The target was an ArsR family transcriptional regulator from Holophagaceae.

Target sequence: MTSDPLRPLVDTLKALAHPVRLRILALLHAGELCVCEVAEVLGLAPSTVSEHLTGLRRAGLVREWKVGRWVHVALSDEASARPLLEALWPLMAGAEAELSRDRAQAQALRCDPCTPSDCPPSRTFKEPA

Starting minibinder sequence: SAKEDLENAEYTSYSNFMRIAKDIIRKYRSDLSEKDVDRIAYYYMNYQALLGDSGFDIDEELA

Predicted complex (target, then binder):
Amino acid sequence: MTSDPLRPLVDTLKALAHPVRLRILALLHAGELCVCEVAEVLGLAPSTVSEHLTGLRRAGLVREWKVGRWVHVALSDEASARPLLEALWPLMAGAEAELSRDRAQAQALRCDPCTPSDCPPSRTFKEPA
Amino acid sequence: SAKEDLENAEYTSYSNFMRIAKDIIRKYRSDLSEKDVDRIAYYYMNYQALLGDSGFDIDEELA
Repeated sequence: MTSDPLRPLVDTLKALAHPVRLRILALLHAGELCVCEVAEVLGLAPSTVSEHLTGLRRAGLVREWKVGRWVHVALSDEASARPLLEALWPLMAGAEAELSRDRAQAQALRCDPCTPSDCPPSRTFKEPA
Repeated sequence: SAKEDLENAEYTSYSNFMRIAKDIIRKYRSDLSEKDVDRIAYYYMNYQALLGDSGFDIDEELA
């Protein structure tokens, strides 16, 4: 067992050291998403998204919960995560073109089946035949 | 079975996953509308990503 008081911070910084995980955090800064929406926006296979989200959750940076069949994900509410996330946002300013495209795509998806109950009716699903 | 085909496929991207998943769904139910094919592929993606107790069974869904 290590007693290094810096080990938790090292593990968190290691969890952040991936461009996909930074994109996920930037997306969630704009609001919660379901896992299928994260996969679509990032263009990733579902298992790849699950691996990244698991890493971020274990680091205390995101939280997940179920609404029916859907898993939603958001930034962690933990006070321990807040100083790190606040420091992170300005450091990603050089990628704003990519990050703004990600956010625009996520905004277009918020009225899909993954979040249907909270959207204004702009697309109506017909009853199955 | 559709479950075996979906589990044996290799998925490298979101678009690759959706294309392969929809092709397999169409193979077993060529009568479905594209909207229904899309919906079922989204349900399977949610199950794949969660690896949890969603209660989703692709073979039952396509029966």

All structures and binding outcomes described here were computational predictions, and none was measured.

The first mutant was Tyr14Ile/Leu50Phe. Tyr14, in the binder's second helix, lay against target Ala39, Glu40, Gly43 and Leu44, hydrogen bonding to Glu40 and, backbone to backbone, to Gly43. The binder's loop residue Leu50 touched target Val71. The mutant was predicted to associate less readily than the starting design. It had no reliable bound pose, and the effects of the two mutations could not be separated.

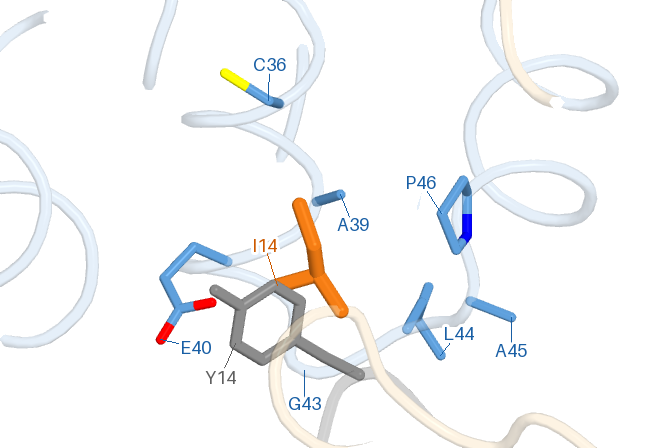
Tyr14Ile, with the old side chain in gray, the new one in orange and target residues, including Ala39, Glu40, Gly43 and Leu44, in blue. The close-ups each come from a single predicted structure, whose polar contacts are dashed; the text counts only contacts that most of the models share.

Tyr14Phe removed only the hydroxyl from the same tyrosine beside target Glu40. Introducing it raised the predicted affinity, and it was carried forward. Phe14 lost the hydrogen bond to Glu40 but kept the packing and the backbone bond, while binder Asp53 gained a backbone hydrogen bond to target Lys66. The ring therefore appeared to matter more than the hydroxyl.

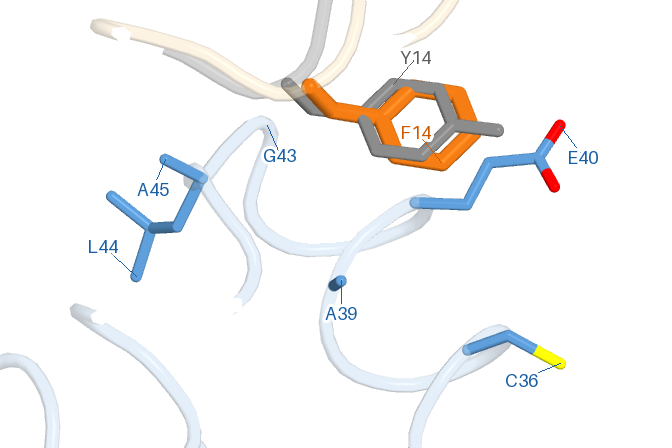
Tyr14Phe beside target Ala39, Glu40, Gly43 and Leu44.

Ser13Leu enlarged a binder loop residue that only grazed target Gly43, Leu44 and Ala45. It amounted to a large downgrade in predicted binding from the best design so far. No dependable complex emerged, possibly because this loop had little room for a bulky side chain.

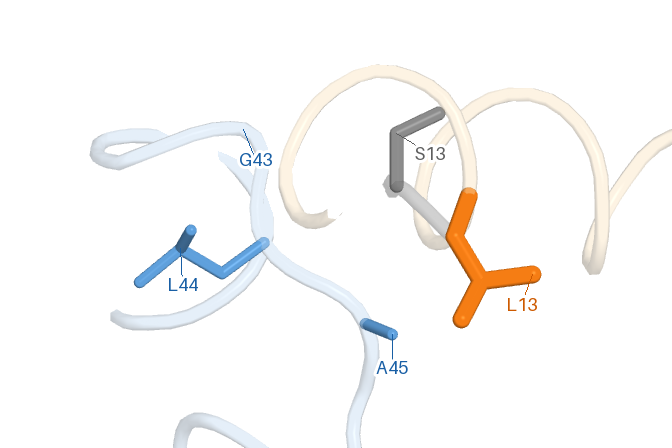
Ser13Leu, overlaid on the earlier pose, near target Gly43, Leu44 and Ala45.

Met45Tyr replaced a methionine in the binder's third helix that rested on target Cys36 and Pro46. Of the mutant and the best design so far, neither was clearly the better predicted binder, and methionine stayed. The tyrosine reached additionally to target Ala39, Ala45 and Val49 and hydrogen bonded to the backbone of Leu44 and Ala45. Binder Gln48 gained contact with target Pro46, but binder Ala49 left target Val35. The site apparently accepted a ring, although broader contact brought no net benefit.

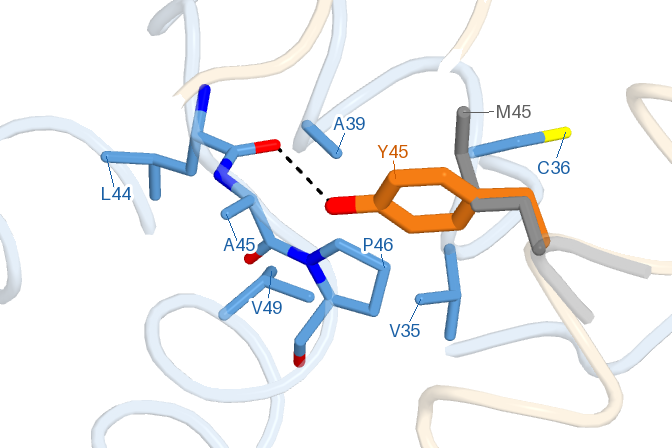
Met45Tyr among target Cys36, Ala39, Leu44, Ala45, Pro46 and Val49.

Phe14Met put a flexible chain in place of the ring covering target Ala39, Glu40, Gly43 and Leu44. Once it was introduced, the design became a far weaker predicted binder. It could not be placed reliably on the target, suggesting that this position needed a flat aromatic surface as well as hydrophobicity.

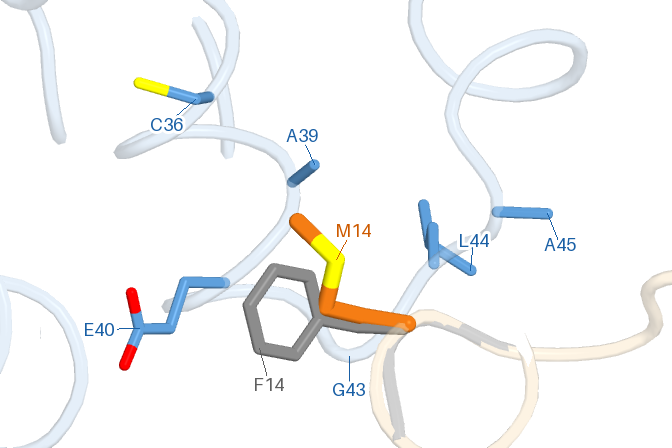
Phe14Met, overlaid on the earlier pose, near target Ala39, Glu40, Gly43 and Leu44.

Asn46Leu/Ala49Asp altered the binder's third helix. Asn46 had touched target Trp70 and hydrogen bonded to the Val71 backbone, while Ala49 had touched target Val35 and bonded through its own backbone to Ser50. The mutant was predicted to associate far less readily than the best design so far. Its pose was unresolved, and either losing a polar anchor or burying a charge could have been responsible.

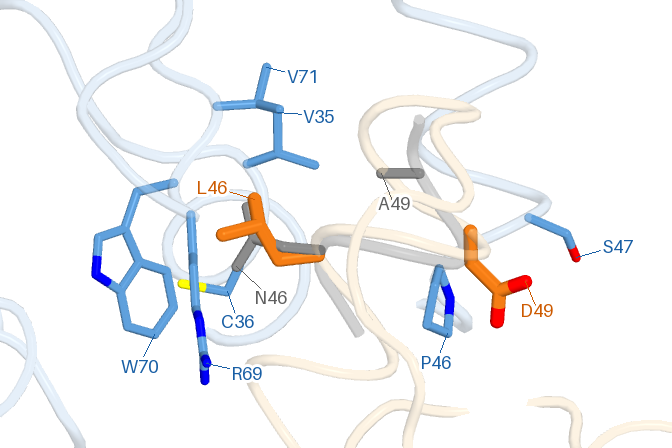
Asn46Leu/Ala49Asp, overlaid on the earlier pose, near target Val35, Trp70 and Val71.

In Tyr42Asp/Glu61Lys, the binder's third-helix tyrosine had contacted target Cys36 and Trp70 and hydrogen bonded to Glu40, and its fourth-helix glutamate had formed a salt bridge with target Arg69. Introducing the pair sharply lowered the predicted affinity. No credible pose remained, plausibly because each mutation brought like charges together.

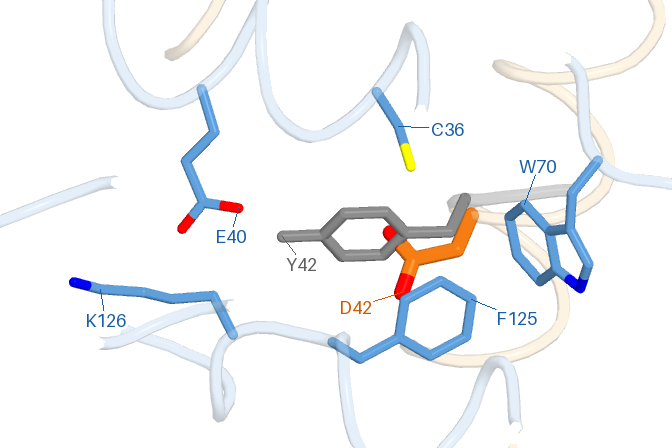
Tyr42Asp, overlaid on the earlier pose, near target Cys36, Glu40 and Trp70.

Ser13His/Tyr43Phe changed the serine bordering target Gly43 to Ala45 and a third-helix tyrosine lying against target Arg69 and Trp70. This was a severe downgrade in computed binding, with no well-defined complex. Crowding at binder position 13 would have agreed with Ser13Leu, although the missing tyrosine hydroxyl may also have contributed.

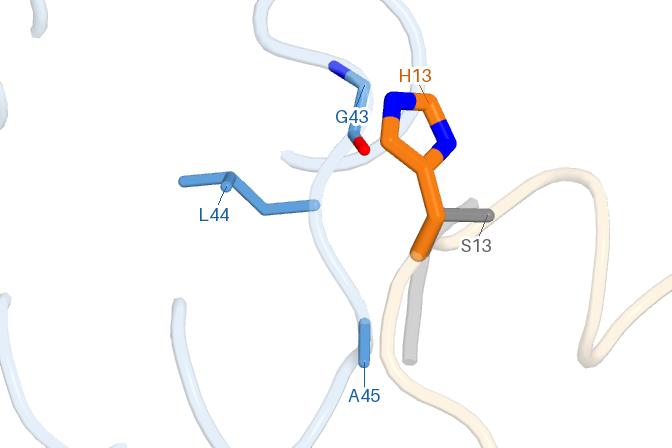
Ser13His, overlaid on the earlier pose, near target Gly43, Leu44 and Ala45.

Phe14Arg/Asp38Tyr replaced the ring over target Ala39 and Gly43, along with a third-helix aspartate that had no persistent target contact. Of the two designs, the best so far was by a wide margin the better predicted binder. The mutant's placement was uncertain, and loss of the ring seemed the likelier cause, given Phe14Met.

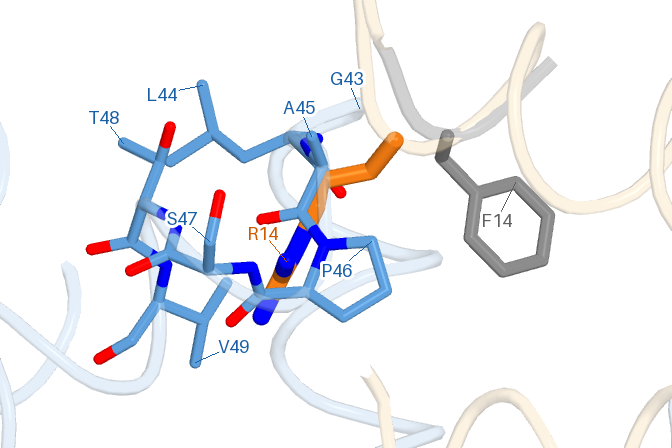
Phe14Arg, overlaid on the earlier pose, near target Gly43, Leu44, Ala45 and Pro46.

Tyr42Trp enlarged the binder residue that met target Cys36 and Trp70 and hydrogen bonded to Glu40. With it, the design became a weaker predicted binder. Tryptophan lay against target Cys36, Glu40 and Pro121 but gave up the hydrogen bond and the Trp70 contact, and binder Asp53 lost its bond to target Lys66. Extra bulk seemed a poor substitute for a well-placed polar group.

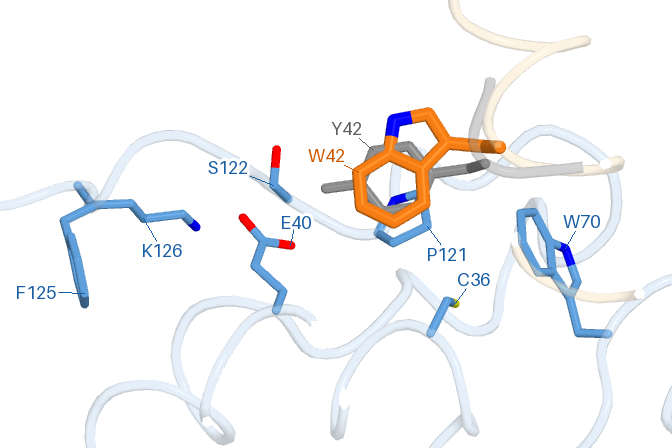
Tyr42Trp among target Cys36, Glu40, Trp70 and Pro121.

Ser13His/Tyr42Thr changed both the serine skirting target Gly43 to Ala45 and the tyrosine bonded to target Glu40. The mutant was expected to associate much less readily than the best design so far. No trustworthy pose was obtained. Threonine was probably too short to reach Glu40, but histidine may also have crowded the loop.

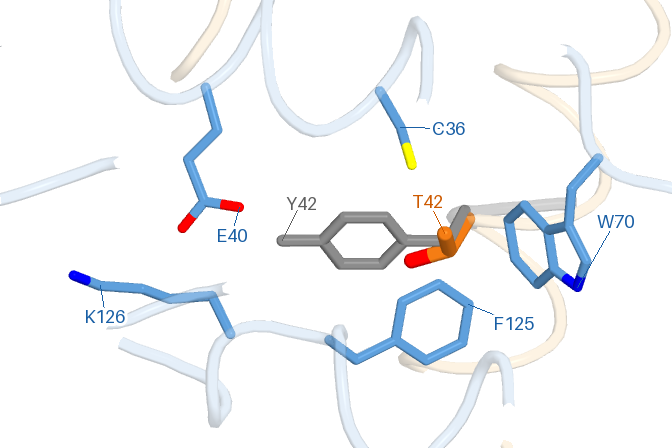
Tyr42Thr, overlaid on the earlier pose, near target Cys36, Glu40 and Trp70.

Tyr42Phe/Asn46Gly replaced the binder side chains that hydrogen bonded to target Glu40 and the Val71 backbone, respectively. Introducing these mutations greatly lowered the modelled affinity and left the pose undetermined. Neither new side chain could supply those bonds, and glycine may also have loosened the helix.

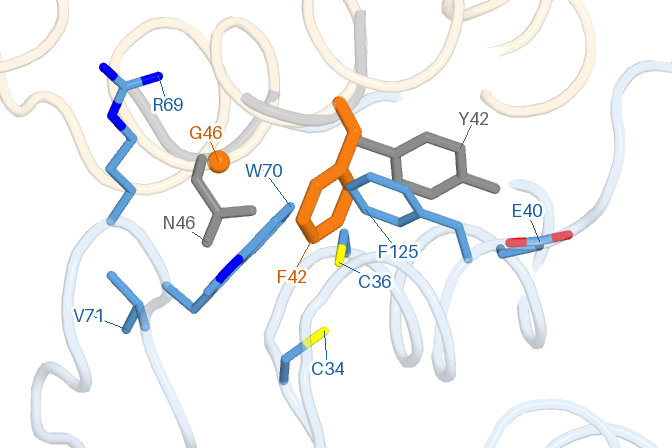
Tyr42Phe/Asn46Gly, overlaid on the earlier pose, near target Cys36, Glu40, Trp70 and Val71.

Tyr43Phe/Gln48Phe altered the tyrosine against target Arg69 and Trp70 and a third-helix glutamine that brushed target Pro46. The pair was a downgrade in predicted binding. Without a dependable pose, the contacts offered no explanation.

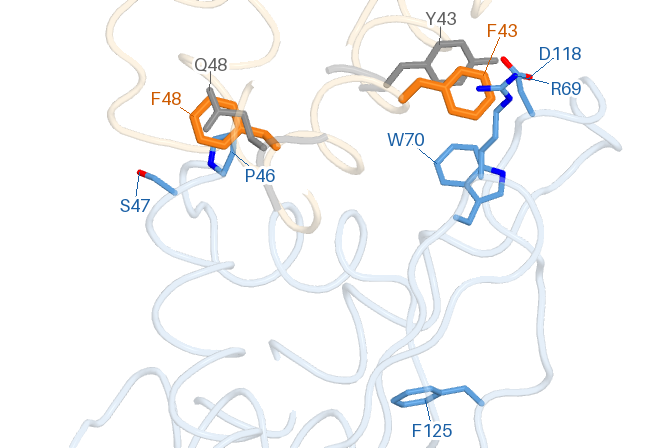
Tyr43Phe/Gln48Phe with target Pro46, Arg69, Trp70 and Asp118.

Phe14Gln/Glu34Tyr exchanged the ring on target Ala39, Glu40, Gly43 and Leu44 for an amide and changed a third-helix glutamate with no stable target partner. Between this mutant and the best design so far, the latter was much the better predicted binder. The mutant found no convincing pose, again consistent with a need for an aromatic residue at binder position 14.

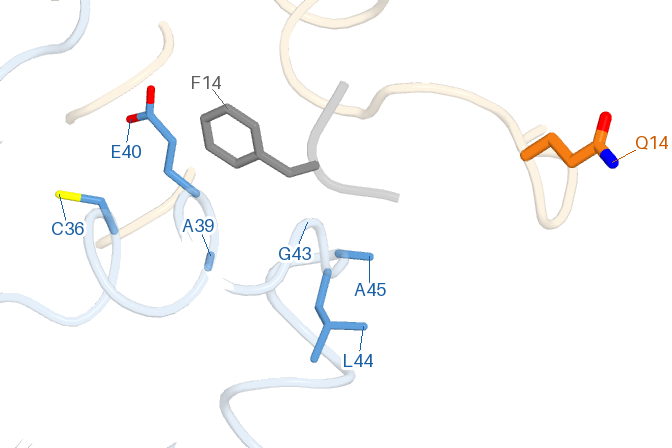
Phe14Gln, overlaid on the earlier pose, near target Ala39, Glu40, Gly43 and Leu44.

Tyr42Arg/Asp53Tyr replaced the tyrosine bonded to target Glu40 and the loop aspartate whose backbone bonded to target Lys66. Once both were introduced, the design became a tighter predicted binder and the new best so far. Arg42 kept the contacts with target Cys36 and Trp70 and formed a salt bridge with Glu40, while Tyr53 leaned on Lys66. The pose shifted, bringing binder Tyr11 onto target Pro46. Charge pairing plausibly helped, although neither mutation was tested alone.

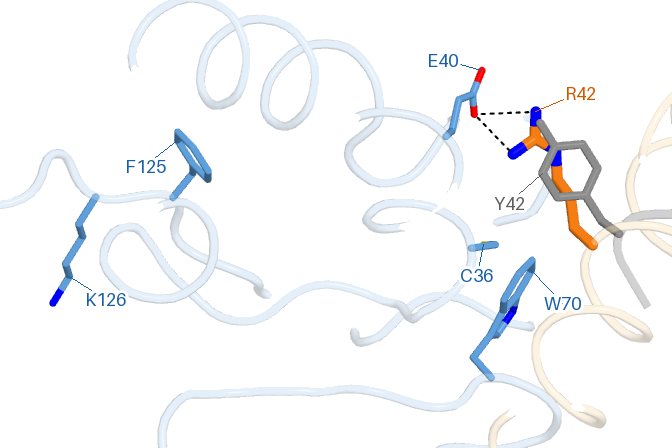
Tyr42Arg beside target Cys36, Glu40 and Trp70.

Thr12Tyr/Met45Tyr changed a binder loop threonine in marginal contact with target Ala45 and the methionine now resting on target Cys36, Ala39 and Pro46. The mutant was predicted to associate far less readily than the best design so far, and it had no settled pose. Because Met45Tyr had earlier been neutral, suspicion fell on the bulk at position 12, though the shifted pose might also have suited Tyr45 less.

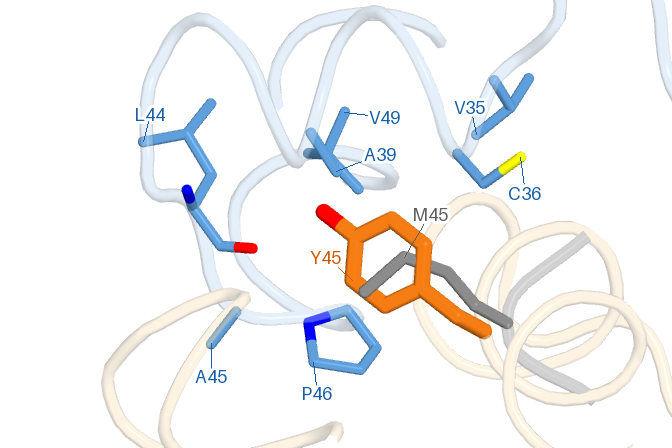
Met45Tyr, overlaid on the earlier pose, near target Cys36, Ala39 and Pro46.

In Gln48Arg/Leu50Ala, the binder's glutamine had lightly touched target Ser50, and its leucine had rested on target Val71. Introducing the pair raised the predicted affinity, and both were retained. Arg48 lay against target Pro46, and Ala50 still reached Val71. Binder Ala49 and Leu51 gained contacts with target Val49 and Thr54, respectively. Together the mutations may have let this segment sit closer.

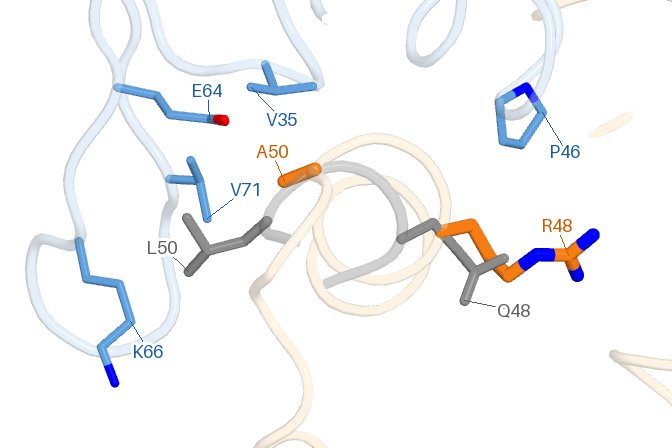
Gln48Arg/Leu50Ala with target Val35, Pro46 and Val71.

Met45Phe/Asn46Asp replaced the methionine on target Cys36, Ala39 and Pro46 and the asparagine that touched target Trp70 and bonded to the Val71 backbone. The pair was an upgrade in predicted binding and was kept. Phe45 extended the packing to target Ala45 and Val49, while Asp46 hydrogen bonded to the backbone of both Cys36 and Val71. Binder Arg39 and Glu61 gained packing against target Trp70 and Arg69, whereas binder Tyr11, Phe14 and Ala49 lost it against target Pro46, Leu44 and Val49, respectively. The ring probably filled the hydrophobic patch while the carboxylate accepted bonds from backbone amides, but their separate contributions were unknown.

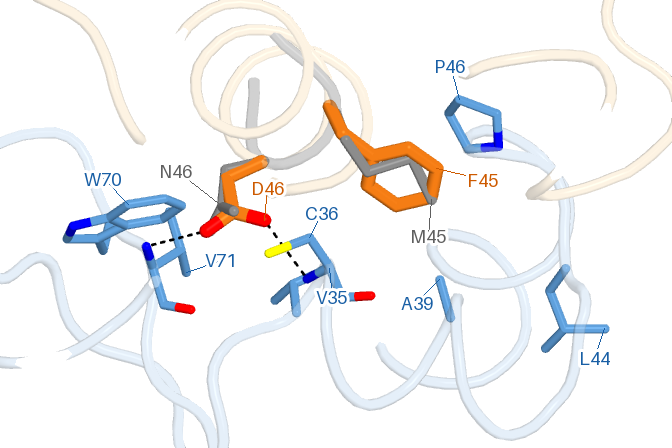
Met45Phe/Asn46Asp among target Cys36, Ala39, Pro46, Trp70 and Val71.

The best design overall carried Tyr14Phe/Tyr42Arg/Met45Phe/Asn46Asp/Gln48Arg/Leu50Ala/Asp53Tyr. It was predicted to bind far better than the starting design, through a confidently modelled interface.

Final sequence: SAKEDLENAEYTSFSNFMRIAKDIIRKYRSDLSEKDVDRIARYYFDYRAALGYSGFDIDEELA

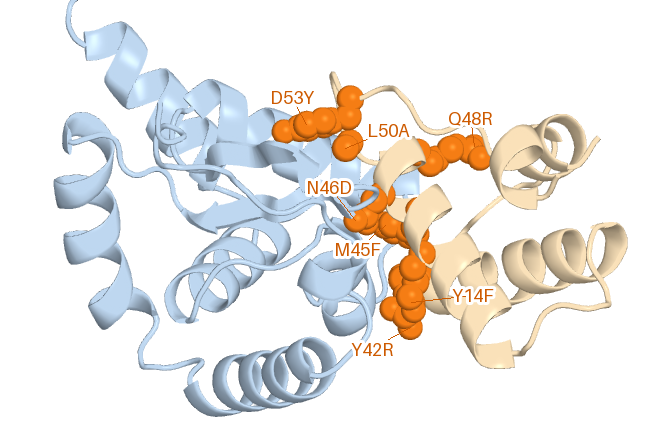
The whole final complex, with the target in pale blue, the binder in pale orange and side chains differing from the start as orange spheres.

Overall, the predictions favored a binder with phenylalanine at position 14, covering target Ala39, Glu40 and Gly43, and a large hydrophobic residue at 45, against target Cys36 and Pro46. They favored a long hydrogen bond donor at 42 facing target Glu40 and a compact acceptor at 46 facing the target backbone, roles filled in the best design by arginine and aspartate. Around this core, binder Tyr43 and Glu61 engaged target Arg69, and Arg48, Ala50 and Tyr53 met target Pro46, Val71 and Lys66, although these last three mutations were assessed only in pairs. The predictions disfavored nonaromatic residues at binder position 14, bulk at 13 and tryptophan at 42. With less certainty, since the evidence came from double mutants, they also disfavored bulk at 12, short or nonpolar residues at 42, loss of the polar side chain at 46, an acid at 49 and a positive charge at 61.